# Editing a nanobody against a LysM domain protein

A phenylalanine beside a proline marks a surface loop of the LysM peptidoglycan-binding domain-containing protein from Bacillaceae. Its ring offers a binder something to pack against, while the surrounding backbone offers hydrogen bonds.

The target sequence is: MERLYTHSIQPGDDYWILAQRYNTTVNHILALNPFVNPNHLYIGQQISIPISENITRQPEHCISQAEVDYRNDMRSLWEEHVAWTRMAIISLTFNLPDIEFVLKRLLLNATDMGKLQNQYSHLIYHGKLFKVI

The starting nanobody is: QVQLQESGGGLVQAGGSLRLSCAASGSTLSIFGAGWYRQAPGKEREQVAGITRDGKPAYADSVKGRFTISRDNDTVYLQMNSLKPEDTAVYYCAARLRDSDYWDYGSGYWGQGTQVTVSS

Every structure and every verdict on binding here comes from computation, not experiment. Residues are numbered sequentially along each chain, without an antibody numbering scheme.

In the starting model, binder A94 and W110 meet that phenylalanine, target F35. Binder F32 and T52 rest on the preceding helix, and binder Y59 pairs with the target's N-terminal strand. Each round edits the reference, meaning the best design so far.

## Round 1: G33→V and R53→T

Binder G33, in CDR1, grazes target A31, while R53, in CDR2, lightly touches target N27 and D73. With valine and threonine in their places, the design ranks worse. It has no reliable bound pose, so its contacts cannot be read. Valine may crowd the target helix, but either edit could be responsible.

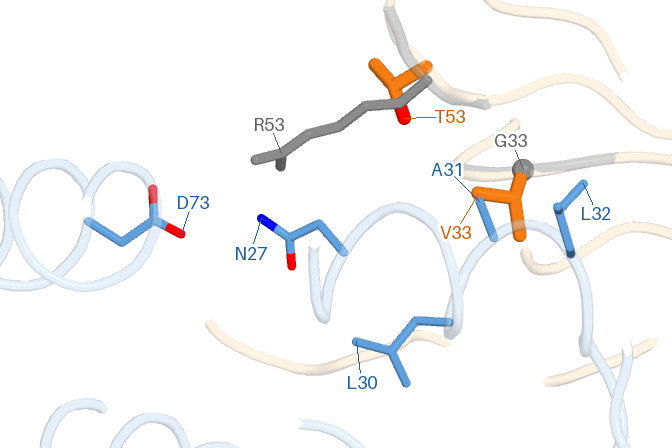
G33→V and R53→T are overlaid on the earlier pose near target N27, A31 and D73, with old side chains gray, new ones orange and target residues blue. Each close-up shows one of several predicted models, with close polar atoms joined by dashes; the description keeps to bonds found in a majority of the models.

## Round 2: Y59→F, Y102→M and Y105→F

Binder Y59, in CDR2, pairs its backbone with target E2 and L4. In CDR3, Y102 contacts target L108, and Y105 lies against target L30, P38 and Q119. The edits are predicted to be tolerated, and the reference stays.

All three positions keep their partners and add target M1, D112 and N39, respectively, while binder W103 loses target Q119. The tyrosine hydroxyls appear dispensable.

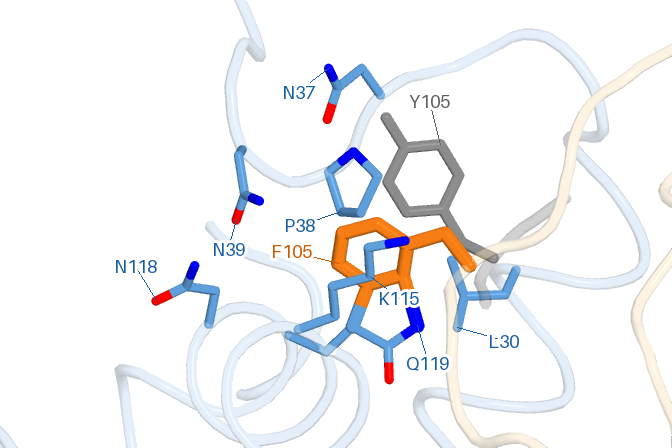
Y105→F is shown among target L30, P38, N39 and Q119.

## Round 3: T52→V, R96→Y and W103→Y

Binder T52, in CDR2, sits against target H28 and A31. In CDR3, R96 hydrogen-bonds to the backbone of target L30, N33, P34 and V36, and W103 covers target D112, K115, L116 and Q119. Predicted affinity falls, and the variant cannot be placed with confidence. Tyrosine cannot reproduce arginine's fan of hydrogen-bond donors, a plausible cause that this round does not isolate.

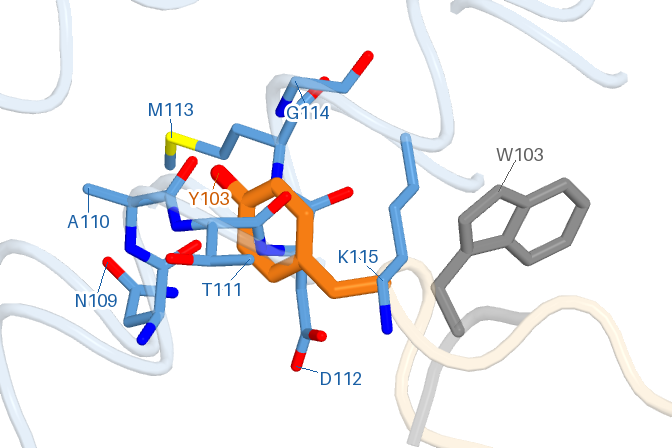
W103→Y is overlaid on the earlier pose beside target D112 and K115.

## Round 4: G33→T and Y59→F

Threonine replaces the binder glycine next to target A31, and phenylalanine replaces the tyrosine paired with target E2 and L4. The combination is predicted to weaken binding, and no dependable pose emerges. Since Y59→F belongs to the tolerated set in round 2, suspicion falls on the added bulk at binder position 33.

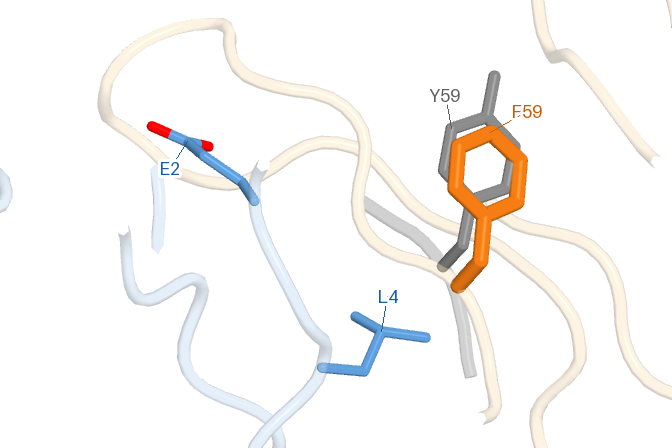
Y59→F is superimposed on the earlier pose with target E2 and L4.

## Round 5: F32→P, A58→D and R96→D

Binder F32, in CDR1, leans on target N27, L30 and A31. A58, in CDR2, contacts target E2 and L4, and R96 holds the target loop's backbone. This variant ranks worse, with its placement uncertain.

Each edit has a possible cost. Proline restricts the CDR1 backbone, D58 would bring negative charge near target E2, and D96 cannot donate hydrogen bonds to backbone carbonyls.

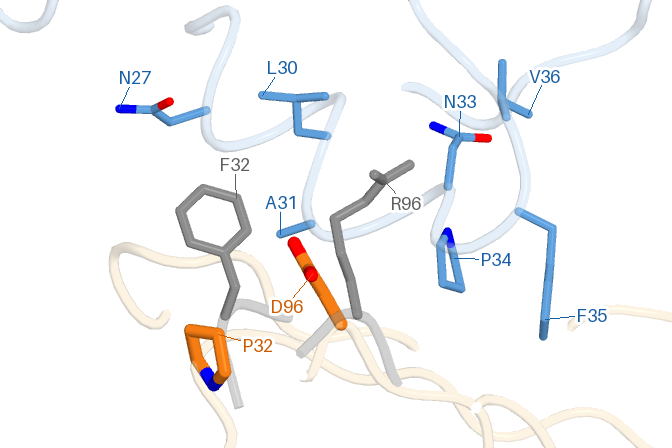
R96→D and F32→P are overlaid on the earlier pose near target L30, A31 and P34.

## Round 6: F32→W and Y105→W

Two binder rings grow: F32, against target N27, L30 and A31, and Y105, against target L30, P38 and Q119. Predicted affinity is essentially unchanged, and neither edit is kept. W32 retains only target N27, whereas W105 keeps its partners and adds target V26. Loss and gain may cancel, or neither may matter much.

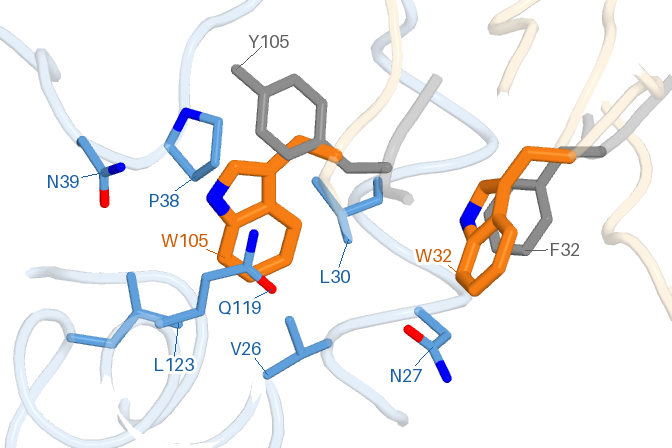
Y105→W and F32→W appear with target V26, N27, L30, P38 and Q119.

## Round 7: A94→V, W103→F and Y105→R

In the binder's CDR3, A94 touches target F35, W103 lies along target D112, K115, L116 and Q119, and Y105 meets target L30, P38 and Q119. Together the edits are predicted to diminish binding. No trustworthy pose explains why. Valine might crowd target F35, or arginine might suit the nonpolar leucine and proline less well than a ring does.

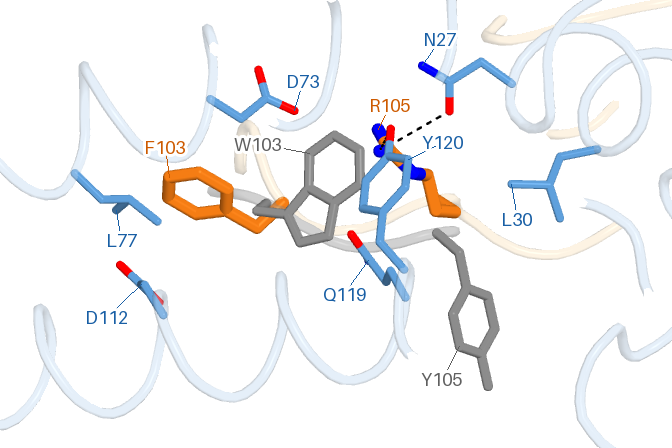
Y105→R and W103→F are shown with target L30, D73, D112 and Q119.

## Round 8: P57→T

Binder P57, in CDR2, makes only glancing contact with target E2. The threonine variant ranks about the same and is not retained. Its contact with E2 remains marginal. Threonine has the backbone NH that proline lacks, but that alone brings no evident benefit here.

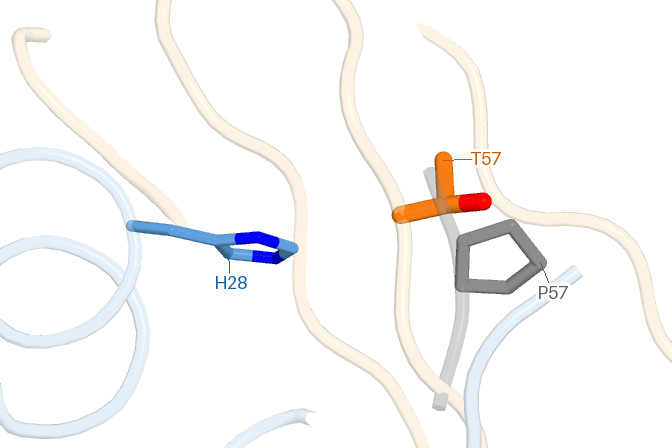
P57→T is shown with target H28.

## Round 9: G33→F and S107→Q

Binder G33 brushes target A31, and S107, in CDR3, brushes target P34. Enlarging both is predicted to be damaging, and the model settles on no reliable arrangement. A lack of room at binder position 33 would fit rounds 1 and 4 as well, although glutamine may contribute.

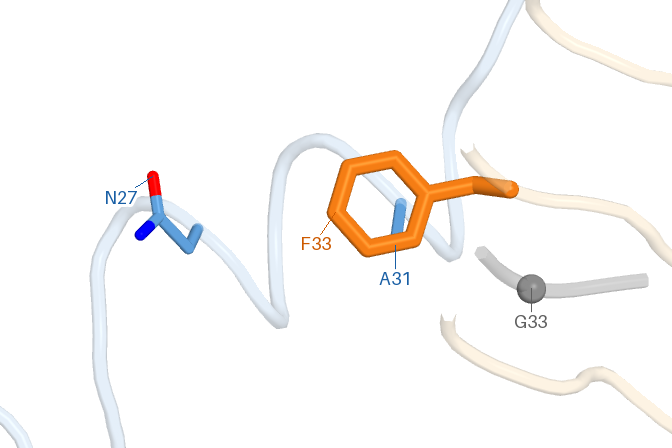
G33→F appears beside target N27 and A31.

## Round 10: G33→T and D54→E

Binder G33 borders target A31, while D54, in CDR2, just reaches target H28. With threonine and the longer glutamate, predicted affinity falls and the pose is unresolved. Glycine may be needed for its small size or backbone flexibility, though the second edit again prevents a firm assignment. The starting nanobody remains the reference.

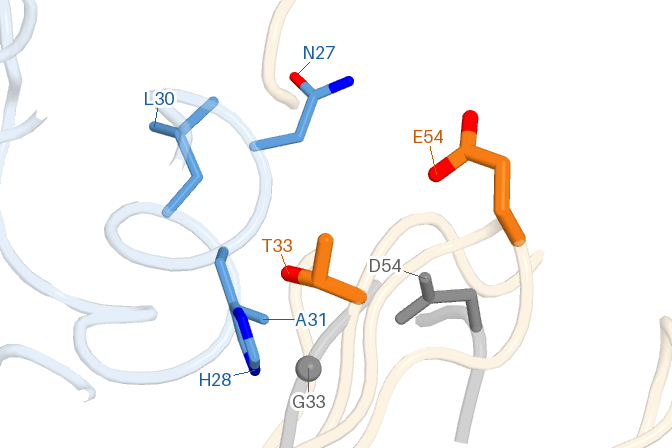
G33→T and D54→E are shown near target N27, H28, L30 and A31.

## Round 11: K56→L

Binder K56, in CDR2, lies against target H28. Leucine is predicted to strengthen binding, and this variant becomes the reference.

L56 keeps the H28 contact and adds target E2, while binder T52 gains target L32. Although E2 is acidic, the lysine makes no salt bridge with it in the earlier model. The position therefore seems to reward packing, which leucine supplies without the cost of partly burying a charge.

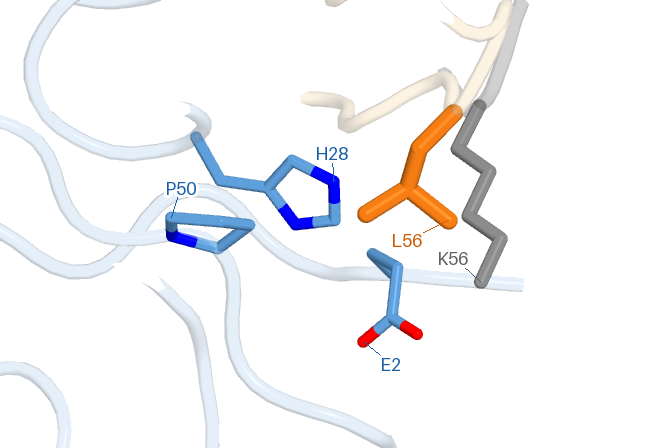
K56→L is shown among target E2, H28 and P50.

## Round 12: F32→L, P57→T and W103→D

Binder F32 contacts target N27, L30 and A31, and P57 skims target E2. In the current reference, binder W103 rests on target D73 and D112, with a backbone hydrogen bond to the latter. Predicted affinity rises, and all three edits are carried forward.

T57 now makes a backbone-to-backbone hydrogen bond with target E2, and binder D61 regains a salt bridge to target R3 seen in the starting model. Binder L32 only grazes target A31, and D103 has no persistent partner. Better strand pairing may outweigh the lost aromatic packing. However, P57→T alone is neutral in round 8, so any benefit from it seems to depend on L56 or the accompanying edits.

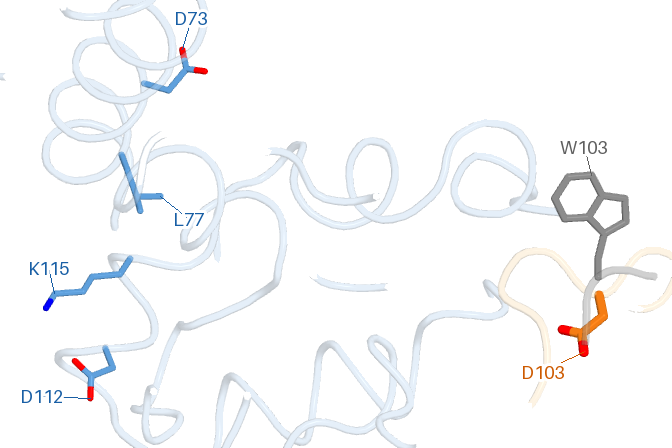
W103→D appears with target D73, L77, D112 and K115.

## Round 13: A34→T and Y102→L

Binder A34, in CDR1, lightly touches target A31, and Y102 now only skims target K128. The pair is predicted to be advantageous and joins the reference.

T34 still makes little contact with target A31, and L102 makes no lasting contact with the target. Binder R96 even loses its hydrogen bonds to target L30 and P34. The contacts do not explain this improvement.

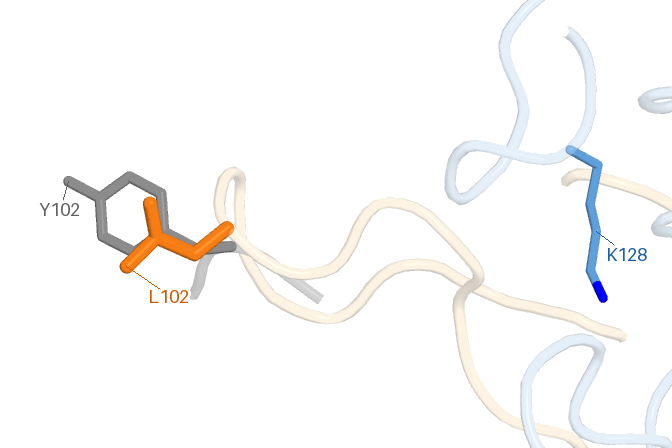
Y102→L is shown with target K128.

## Round 14: L29→S

Binder L29, in CDR1, has no consistent contact with the target. Serine leaves predicted affinity about level, so the reference keeps leucine. S29 also finds no partner, suggesting that this position lies outside the working interface.

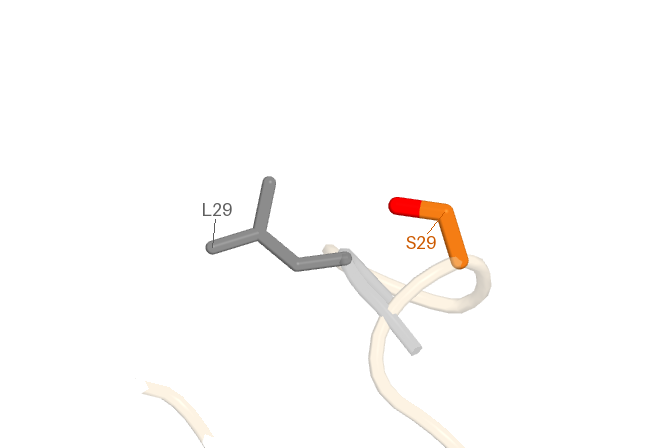
L29→S is shown with no target residue close enough to draw.

## Round 15: G33→S, T34→S and R96→F

Binder G33 and T34 both graze target A31. Binder R96 lies against target L30 and P34 and hydrogen-bonds to the backbone of target N33 and V36. The variant ranks far worse and lacks a credible pose. Phenylalanine cannot supply arginine's hydrogen bonds, and serine adds bulk at position 33. These costs may compound, but their shares are unknown.

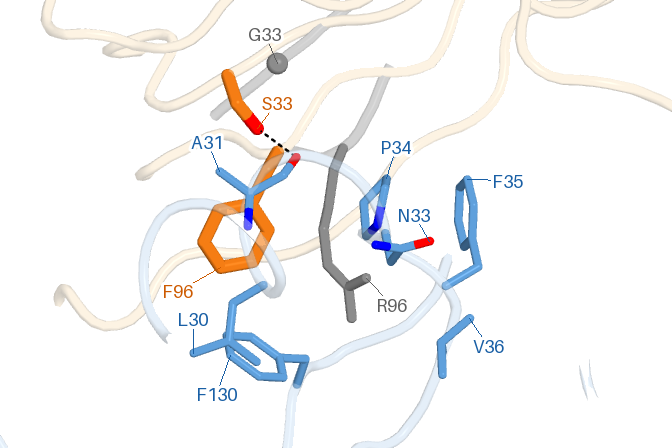
R96→F and G33→S appear with target L30, A31, N33, P34 and V36.

## Round 16: R96→G

This edit removes the binder side chain that contacts target L30 and P34 and bonds to N33 and V36. It is predicted to weaken binding.

G96 scarcely reaches target A31 and P34, and binder G108 loses its backbone hydrogen bond with P34. New packing between binder L32 and target L30 does not appear to compensate. Arginine probably both grips the target loop and helps position the rest of CDR3.

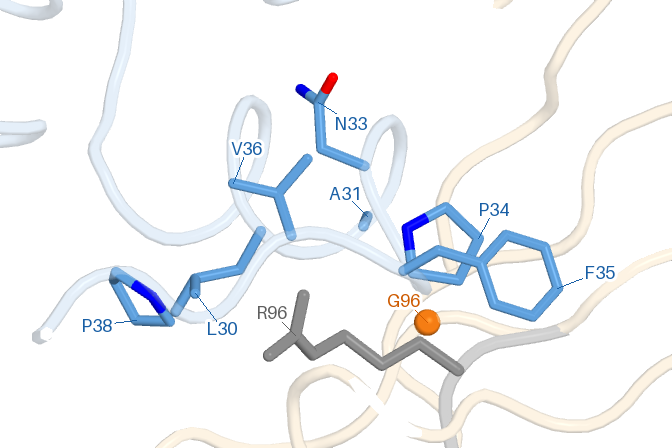
R96→G is shown beside target A31, N33, P34 and V36.

## Round 17: R96→V

A branched, nonpolar side chain now replaces the binder arginine bonded to target N33 and V36. The design ranks worse, so R96 stays.

V96 packs against target A31 and P34 but makes no hydrogen bonds to the loop. Binder A94 loses target F35, Y105 loses target L30, and G108 loses its bond to target P34. Local packing seems unable to replace arginine's reach and donor groups.

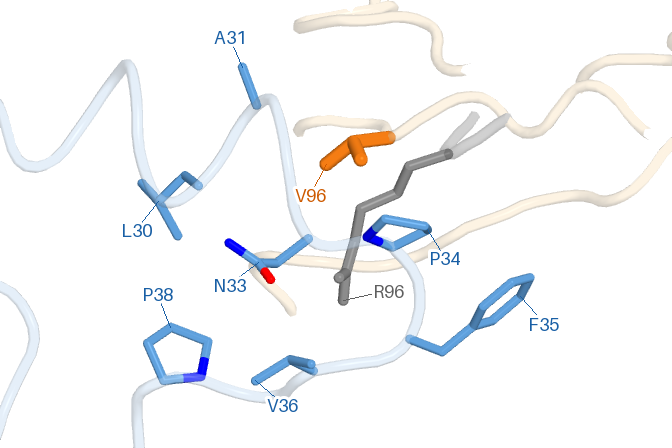
R96→V appears among target L30, A31, P34 and F35.

## Round 18: L29→S, Y59→S and S107→T

Binder L29 has no regular partner, Y59 touches target M1 and pairs with E2 and L4, and S107 skims target P34. The edits are predicted to be tolerated, without displacing the reference.

S59 preserves the tyrosine's contacts, S29 stays unengaged, and T107 remains marginal. Target M1 gains contact with binder T57 and loses it with binder K64. Position 59 apparently works through its backbone, which would explain why both phenylalanine and serine fit.

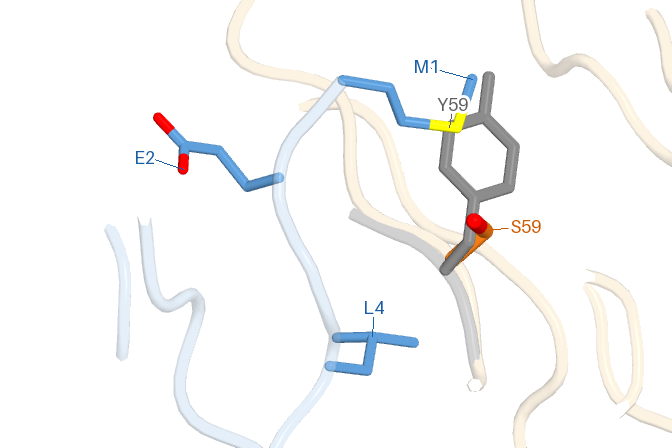
Y59→S is shown with target M1, E2 and L4, with the old binder overlaid on the new pose.

## The design with F32→L, A34→T, K56→L, P57→T, Y102→L and W103→D

The best design overall comes from round 13. It ranks far better than the starting nanobody, and its interface is predicted with confidence.

Its sequence is: QVQLQESGGGLVQAGGSLRLSCAASGSTLSILGTGWYRQAPGKEREQVAGITRDGLTAYADSVKGRFTISRDNDTVYLQMNSLKPEDTAVYYCAARLRDSDLDDYGSGYWGQGTQVTVSS

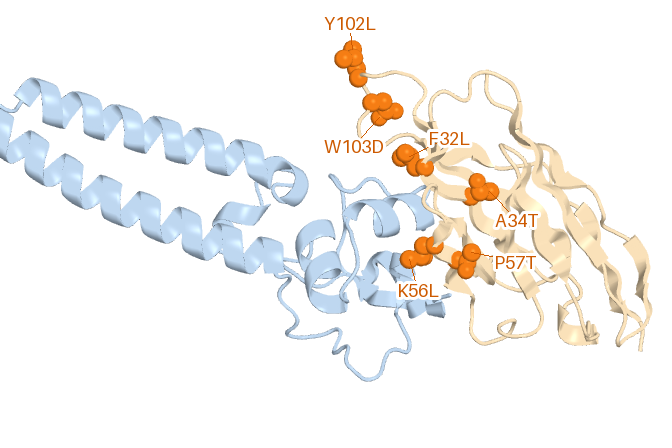
The whole final complex shows the target in pale blue and the binder in pale orange, with side chains that differ from the start as orange spheres.

## What this target wants from a binder

At the target loop, the predictions favor arginine at binder position 96, donating hydrogen bonds to the backbone of target N33 and V36. Around it, binder G108 bonds to target P34, and the small A94 and aromatic W110 meet target F35. A ring at binder position 105 covers target L30 and P38, with tyrosine, phenylalanine and tryptophan all accommodated.

At the target's helix and N-terminal strand, they favor close packing and backbone pairing. Binder L56, the only improvement isolated by a single edit, contacts target E2, H28 and P50. Binder T52 and D54 also engage H28, while T57 and Y59 pair with the strand on either side of the small A58. The framework adds polar partners: binder Q47 bonds to target L32 and S48, and binder D61 and K64 form salt bridges with target R3 and E53, respectively.

Large aromatics appear unnecessary at binder positions 32, 59, 102 and 103. The predictions argue against replacing binder R96 and, less directly, against any side chain at binder position 33, where every replacement ranks worse but always comes with other edits.